Student: The target is the plasmid maintenance system killer protein from Thermotogota, and the binder is an antibody Fv.

Target: METIFLNKHLEKLYKEAKKNKKYPLPKYLIDKYIEVVDFIKAADTIVAIRSRRSYKFEKLAGYNSRYSIRLNKKYRLEIEIEWIDNKHTIGIFGIDEISKHYE

Starting design: VH: QVQLQQSGPRLVRPSQTLSLTCAISGDSDPGDVAFDSWIRQSPSRGLEWLGRTLYNVRPINDYAVSVKSRITVNPDTSRNQFTLQLNSVTPEDTALYYCARILRYAFFGTKTYKFYWGQGTLVTVSS VL: QSALTQPASVSGSPGQSITISCTGTSSEFGGLNGVNWYQQHPDKAPKVLLYEVSKRPSGVSSRFSGSKSGNTASLTISGLQAEDQADYHCSSKVTFLKEVFGGGTKLTVL

The predicted pose of the binder on its target:
Amino acid sequence: METIFLNKHLEKLYKEAKKNKKYPLPKYLIDKYIEVVDFIKAADTIVAIRSRRSYKFEKLAGYNSRYSIRLNKKYRLEIEIEWIDNKHTIGIFGIDEISKHYE
Amino acid sequence: QVQLQQSGPRLVRPSQTLSLTCAISGDSDPGDVAFDSWIRQSPSRGLEWLGRTLYNVRPINDYAVSVKSRITVNPDTSRNQFTLQLNSVTPEDTALYYCARILRYAFFGTKTYKFYWGQGTLVTVSS
Amino acid sequence: QSALTQPASVSGSPGQSITISCTGTSSEFGGLNGVNWYQQHPDKAPKVLLYEVSKRPSGVSSRFSGSKSGNTASLTISGLQAEDQADYHCSSKVTFLKEVFGGGTKLTVL
């Protein structure tokens, strides 16, 4: 599915595969983030993403189309999805933020 | 500072294409993403968002359902402009048309926005 | 019609506080964390007052504050002044590409 970066520092993190001042994250977490973005790019529909139980893909409360994917016990990738079909199976993914869960 | 200057015809006949241009000038911090939109306003409908194109990312567009079959928003990054084309206009398309730019700045845990509006162009659709 | 409902008009006296509501009409538009508020004086373009519910841009008076509860966002104007007489619009980010506006509220200062 088509993917864009709504955050230039997350784009830099993805392309360079190493920490930067804005995202001083350990290597294993950067690798997981890249793996998740690559999986989203390769997926044909949302079904592939929902089927990955370790991702704990869930809609965030208080938003119309914002979701999280688990990176580890502490961190989540937050994305926004522009659905292009009426059944919400195919969308454009906006990569927006890495956030702490229960921090 | 940053200014959005609108240009285009003020009178358009039914069935013709309405074309408007929004030119952006002044010093600007480029932001992470620019959201360039057209909004129109009428006494009966208030503010109505028509469509958007993303700036500083791959050109990606979306439009309001009410006009989706007739509208195009085009970026022109070389001239720092973006355009509206609304095909097959009727008197119901008579409105005050605005362009707007939202610049987004995102950092770890922080998001800020800068908002800019054009001066408005009153377009009358009449025979 | 609109996914966001505002009262058509609100009135108040100088020095009072008033609140303008912006309510989602369906669960699809109940995501109010992306709500913005705009002030519009006659013959002028809208001006942003608040974004993301309660964030105030530089140069906007602290008399303007925002909140949300359930599927309703609220704009509160404290210490009402004559120059606050204007139209007030809410909008919500439906997605990062799509936005929707409320019907607008005319504030009269008596």

How does the antibody sit?

Tutor: Heavy CDR-H1 and CDR-H2 cover the target's N-terminal stretch around Ile4, Leu6 and Lys8, while CDR-H3 reaches its Lys22, Tyr23 and Asp96. The light chain meets the target's Gly62 to Asn64 loop and the strand carrying Glu80 and Glu82. Antibody residues are marked heavy or light and numbered sequentially along each chain. All structures and outcomes here are computed, so each verdict reflects a prediction rather than a measurement.

Student: The first round swaps heavy Arg58 to Gly, in CDR-H2. What happens?

Tutor: The swap is predicted to be harmless. Arginine forms a salt bridge with target Glu2, whereas glycine makes no lasting contact, which suggests the bridge is dispensable. The starting design remains the baseline, the best so far against which each swap is judged.

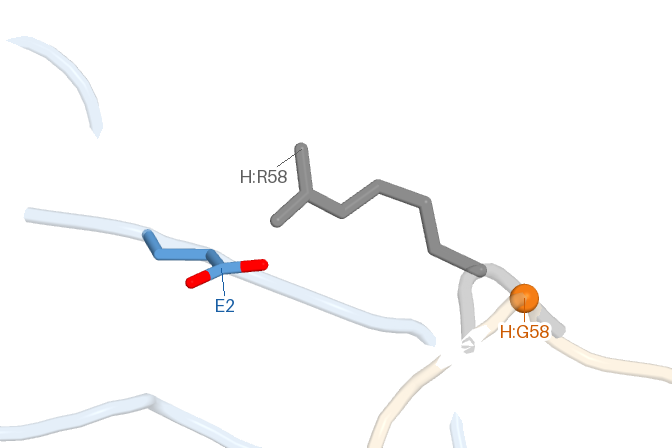
Heavy Arg58 to Gly near target Glu2, with the old side chain gray, the new orange and target residues blue. The close-ups each come from a single predicted structure, whose polar contacts are dashed; the text goes by what most predictions agree on, which may be fewer bonds.

Student: What about heavy Arg104 to Lys, in CDR-H3?

Tutor: It is predicted to improve binding greatly, and becomes the baseline. Both side chains hydrogen-bond to the backbone of target Leu6 and pair with target Asp96, so their own contacts don't explain the gain. Heavy Ala106 gains a backbone hydrogen bond to target His9, so perhaps the slimmer lysine lets the loop settle better.

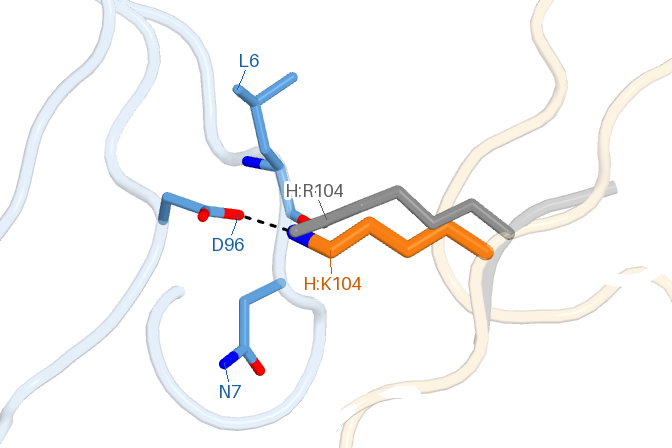
Heavy Arg104 to Lys beside target Leu6, Asn7 and Asp96.

Student: And light Val94 to Gln, in CDR-L3?

Tutor: That is predicted to impair binding severely, so valine stays. Valine only grazes target Asn64 and Ser65, while glutamine presses against Asn64. Nearby, light Gly31 switches its backbone hydrogen bond from target Asn64 to Gly62, and light Leu32 loses its own to Gly62. The longer side chain may disturb how CDR-L1 fits this loop.

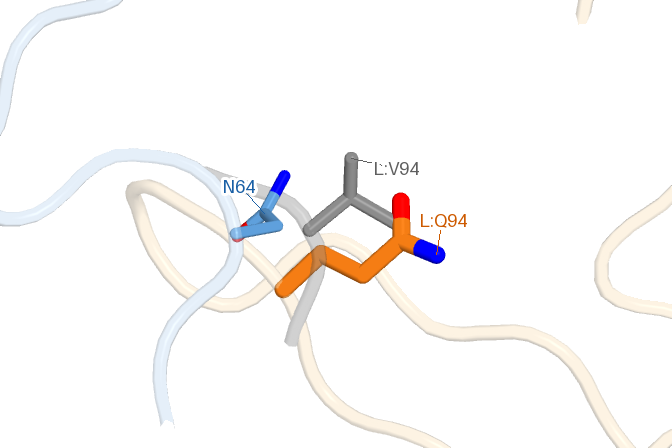
Light Val94 to Gln beside target Asn64.

Student: How does heavy Arg58 to Tyr fare?

Tutor: The prediction is that it's harmful, and it is dropped. Tyrosine trades the salt bridge with target Glu2 for packing on target Ile4, while heavy Leu54 and Asn56 lose touch with Ile4. Since glycine gives up the same bridge harmlessly, crowding by the ring is the likelier cause.

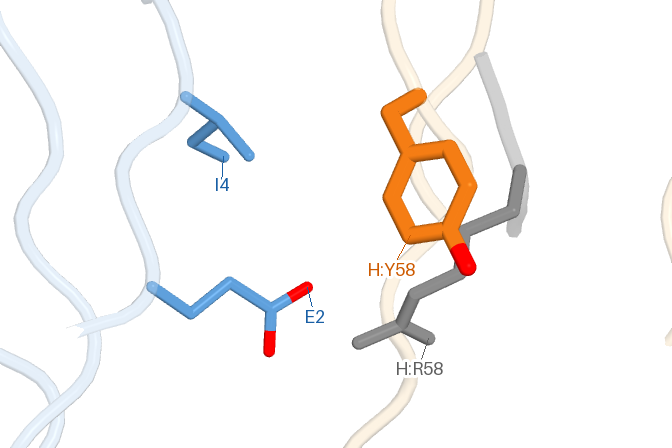
Heavy Arg58 to Tyr near target Glu2 and Ile4, with the old binder overlaid on the new pose.

Student: What does heavy Ile60 to Tyr do, in the same loop?

Tutor: It is predicted to impair binding, so the baseline holds. Isoleucine rests on target Ile4, and tyrosine reaches target Ile92 as well. But heavy Leu54 and Asn56 again come away from Ile4, and heavy Asp32 rearranges its contacts. The ring probably costs its neighbors more than it adds.

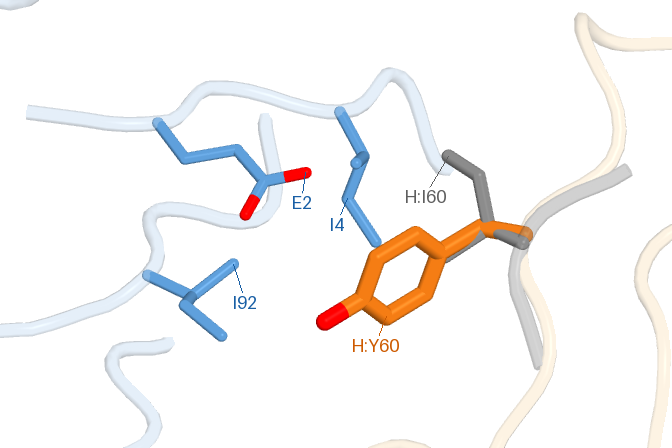
Heavy Ile60 to Tyr near target Glu2, Ile4 and Ile92, with the old binder overlaid on the new pose.

Student: And heavy Asn56 to Tyr, also in CDR-H2?

Tutor: This swap is predicted to be helpful and joins the baseline. Asparagine touches only target Ile4. Tyrosine keeps that contact, extends over target Phe5 and Glu11, and hydrogen-bonds to Glu11. A ring tipped with a hydroxyl seems well suited to a place where a hydrophobic strand lies beside an acidic helix residue.

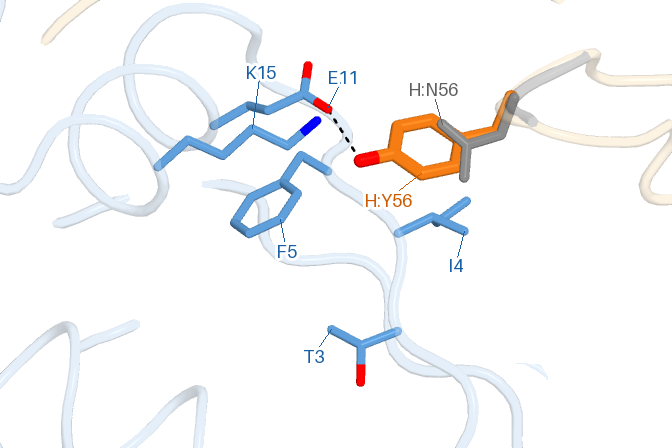
Heavy Asn56 to Tyr among target Thr3, Ile4, Phe5, Glu11 and Lys15.

Student: This round takes light Gly34 to Tyr, in CDR-L1. What follows?

Tutor: Predicted binding is about the same, and glycine stays. Where glycine has no stable contact, tyrosine lies against target Tyr63 and Glu80 and hydrogen-bonds to target Arg66 and Glu80. Those additions bring no evident benefit, and the contacts don't show why.

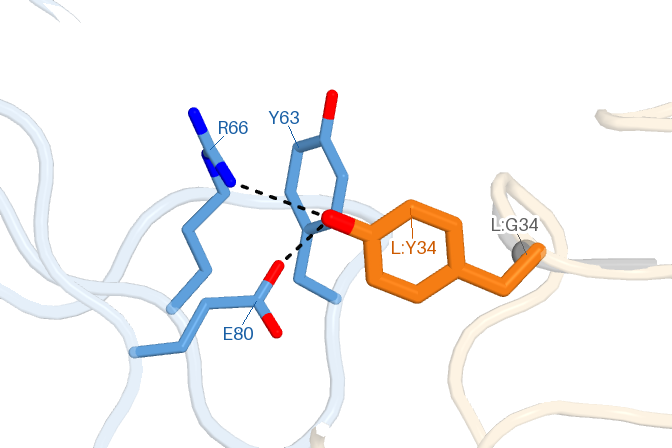
Light Gly34 to Tyr beside target Tyr63, Arg66 and Glu80.

Student: What about heavy Gly31 to Asp, in CDR-H1?

Tutor: It is predicted to improve binding and is carried forward. Glycine hardly reaches target Lys8, whereas aspartate sits against Lys8 and His9 and forms a salt bridge with Lys12, all on a target helix. Heavy Val33 takes over from heavy Asp32 in packing on Lys8, and heavy Phe35 meets target Leu6. This round alone can't separate charge from packing.

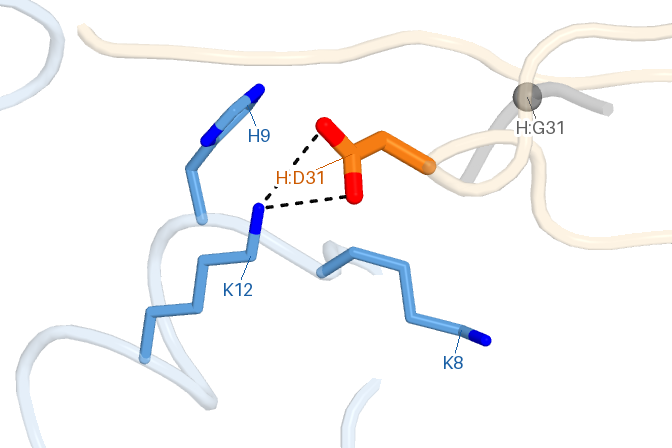
Heavy Gly31 to Asp near target Lys8, His9 and Lys12, with the old binder overlaid on the new pose.

Student: How about heavy Phe108 to Leu, in CDR-H3?

Tutor: Leucine is predicted to be harmful, so phenylalanine remains. The ring nestles among target Tyr23, Leu25, Tyr75 and Ile98, and the residue's backbone hydrogen-bonds to that of target Lys22. Leucine holds none of this steadily. Though hydrophobic too, it apparently lacks the reach or flat face this patch needs.

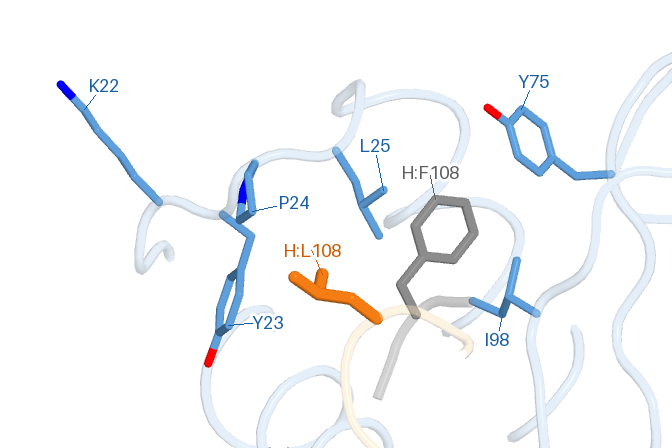
Heavy Phe108 to Leu among target Lys22, Tyr23, Leu25, Tyr75 and Ile98.

Student: Suppose the swap is heavy Asp31 to Leu?

Tutor: That is predicted to be harmless, though no better, so aspartate stays. Leucine still leans on target Lys8 but loses the contact with His9 and the salt bridge with Lys12. The advantage over glycine may therefore come from having a side chain against Lys8, more than from charge.

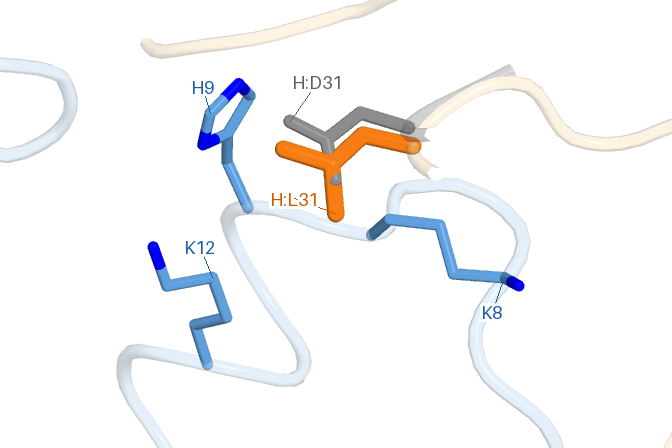
Heavy Asp31 to Leu beside target Lys8, His9 and Lys12.

Student: What happens with light Phe96 to Arg, in CDR-L3?

Tutor: The swap is predicted to be very harmful and is left out. Phenylalanine spans target Ile4, Leu6, Glu80 and Glu82. Arginine keeps Leu6 and Glu80, even forming a salt bridge with the latter, but abandons Ile4 and Glu82 and brings positive charge near target Arg66. Lost packing and repulsion plausibly outweigh the new pairing.

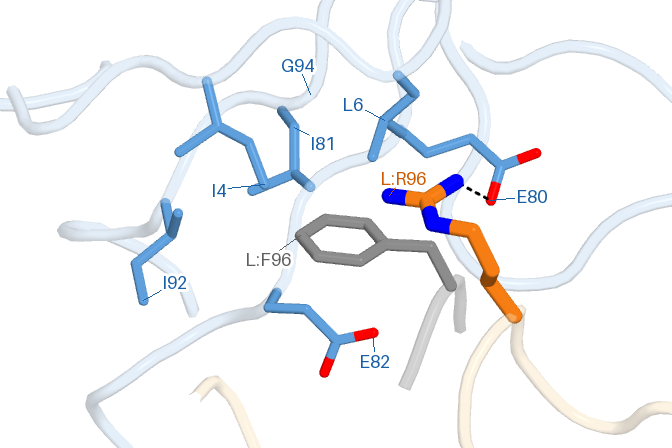
Light Phe96 to Arg among target residues including Ile4, Leu6, Glu80 and Glu82.

Student: And light Gly31 to Leu, in CDR-L1?

Tutor: Little change in binding is predicted, and the baseline stands. Glycine's backbone hydrogen bond to target Asn64 gives way to leucine packing on that residue, and light Leu32 loses its backbone bond to target Gly62. The gain and losses may roughly cancel.

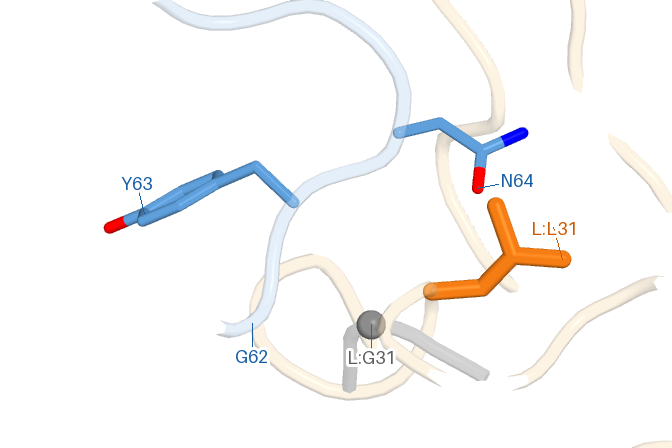
Light Gly31 to Leu beside target Gly62, Tyr63 and Asn64.

Student: What of heavy Leu54 to Ile, in CDR-H2?

Tutor: It is predicted to be neutral, so leucine is kept. Leucine merely brushes target Ile4 and Leu6, and isoleucine has no persistent contact. There seems to be little to lose here.

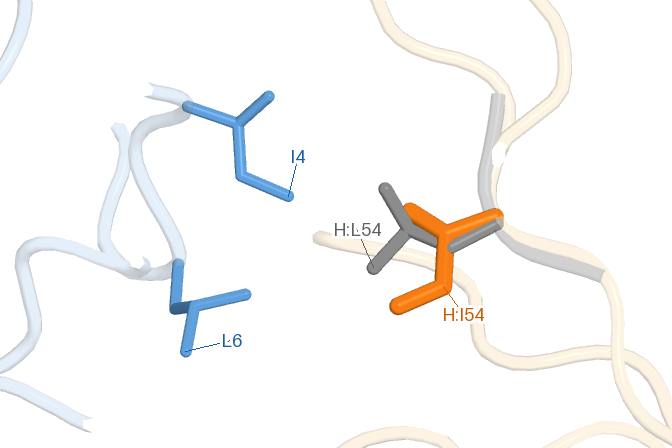
Heavy Leu54 to Ile near target Ile4 and Leu6.

Student: How does heavy Lys104 to Tyr turn out?

Tutor: Tyrosine is predicted to impair binding, and lysine stays. The new side chain lies on target Leu6 and Asp96 and hydrogen-bonds to Asp96, but lysine's salt bridge and its bond to the Leu6 backbone disappear. Heavy Asp31 also stops packing on target Lys8 and His9. The site appears to prefer a slender positive group to a bulky neutral one.

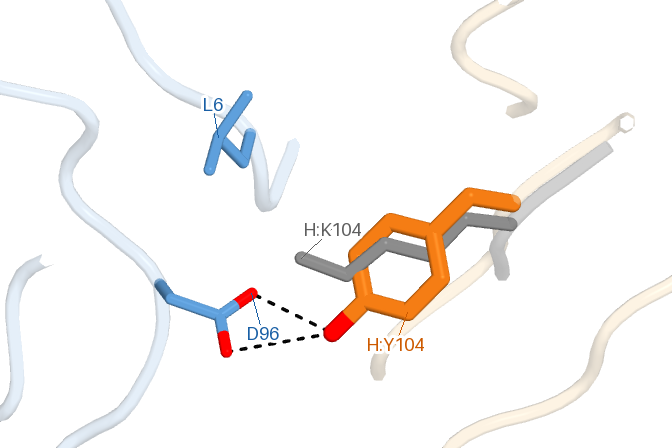
Heavy Lys104 to Tyr beside target Leu6 and Asp96.

Student: And heavy Leu54 to Tyr?

Tutor: This is predicted to be harmless, with no gain, so the baseline is unchanged. Tyrosine turns leucine's glancing touch on target Ile4 and Leu6 into packing, and hydrogen-bonds to the backbone of target Phe5. Meanwhile heavy Ile60 leaves target Ile92 and heavy Ala106 leaves target Asn7, possibly offsetting that.

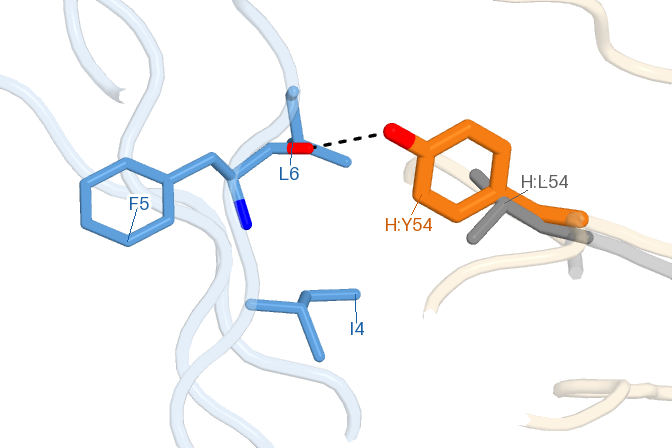
Heavy Leu54 to Tyr beside target Ile4, Phe5 and Leu6.

Student: Which design ranks best overall?

Tutor: The one combining heavy Arg104 to Lys, heavy Asn56 to Tyr and heavy Gly31 to Asp. It is predicted to bind far better than the start, with a confidently modelled interface.

Final design: VH: QVQLQQSGPRLVRPSQTLSLTCAISGDSDPDDVAFDSWIRQSPSRGLEWLGRTLYYVRPINDYAVSVKSRITVNPDTSRNQFTLQLNSVTPEDTALYYCARILKYAFFGTKTYKFYWGQGTLVTVSS VL: QSALTQPASVSGSPGQSITISCTGTSSEFGGLNGVNWYQQHPDKAPKVLLYEVSKRPSGVSSRFSGSKSGNTASLTISGLQAEDQADYHCSSKVTFLKEVFGGGTKLTVL

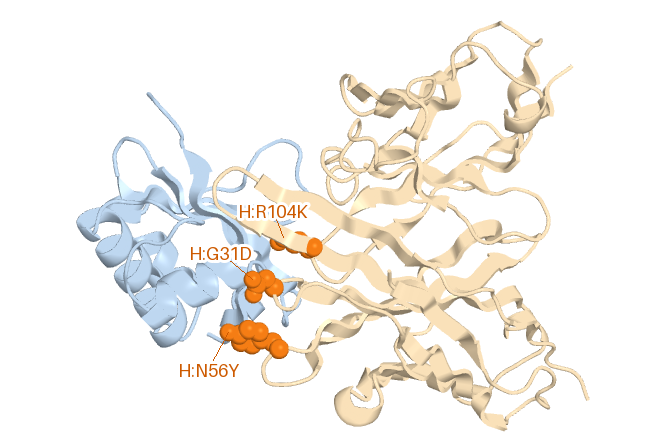
The final complex, with the target pale blue, the binder pale orange and side chains that differ from the start as orange spheres.

Student: So what does this target want from a binder?

Tutor: The predictions favor lysine at heavy 104, between target Asp96 and the Leu6 backbone. They favor aromatic rings at heavy 56, over target Ile4, Phe5 and Glu11; at heavy 108, in the hydrophobic patch around target Tyr23; and at light 96, across target Ile4 and Leu6. At heavy 31 they prefer a side chain that reaches target Lys8, with aspartate and leucine serving about equally.

They disfavor tyrosine at heavy 58, 60 or 104, leucine at heavy 108, and especially glutamine at light 94 or arginine at light 96. Heavy 54, light 31 and light 34 tolerate the swaps tried without benefiting, so an added contact is best judged together with what happens to its neighbors.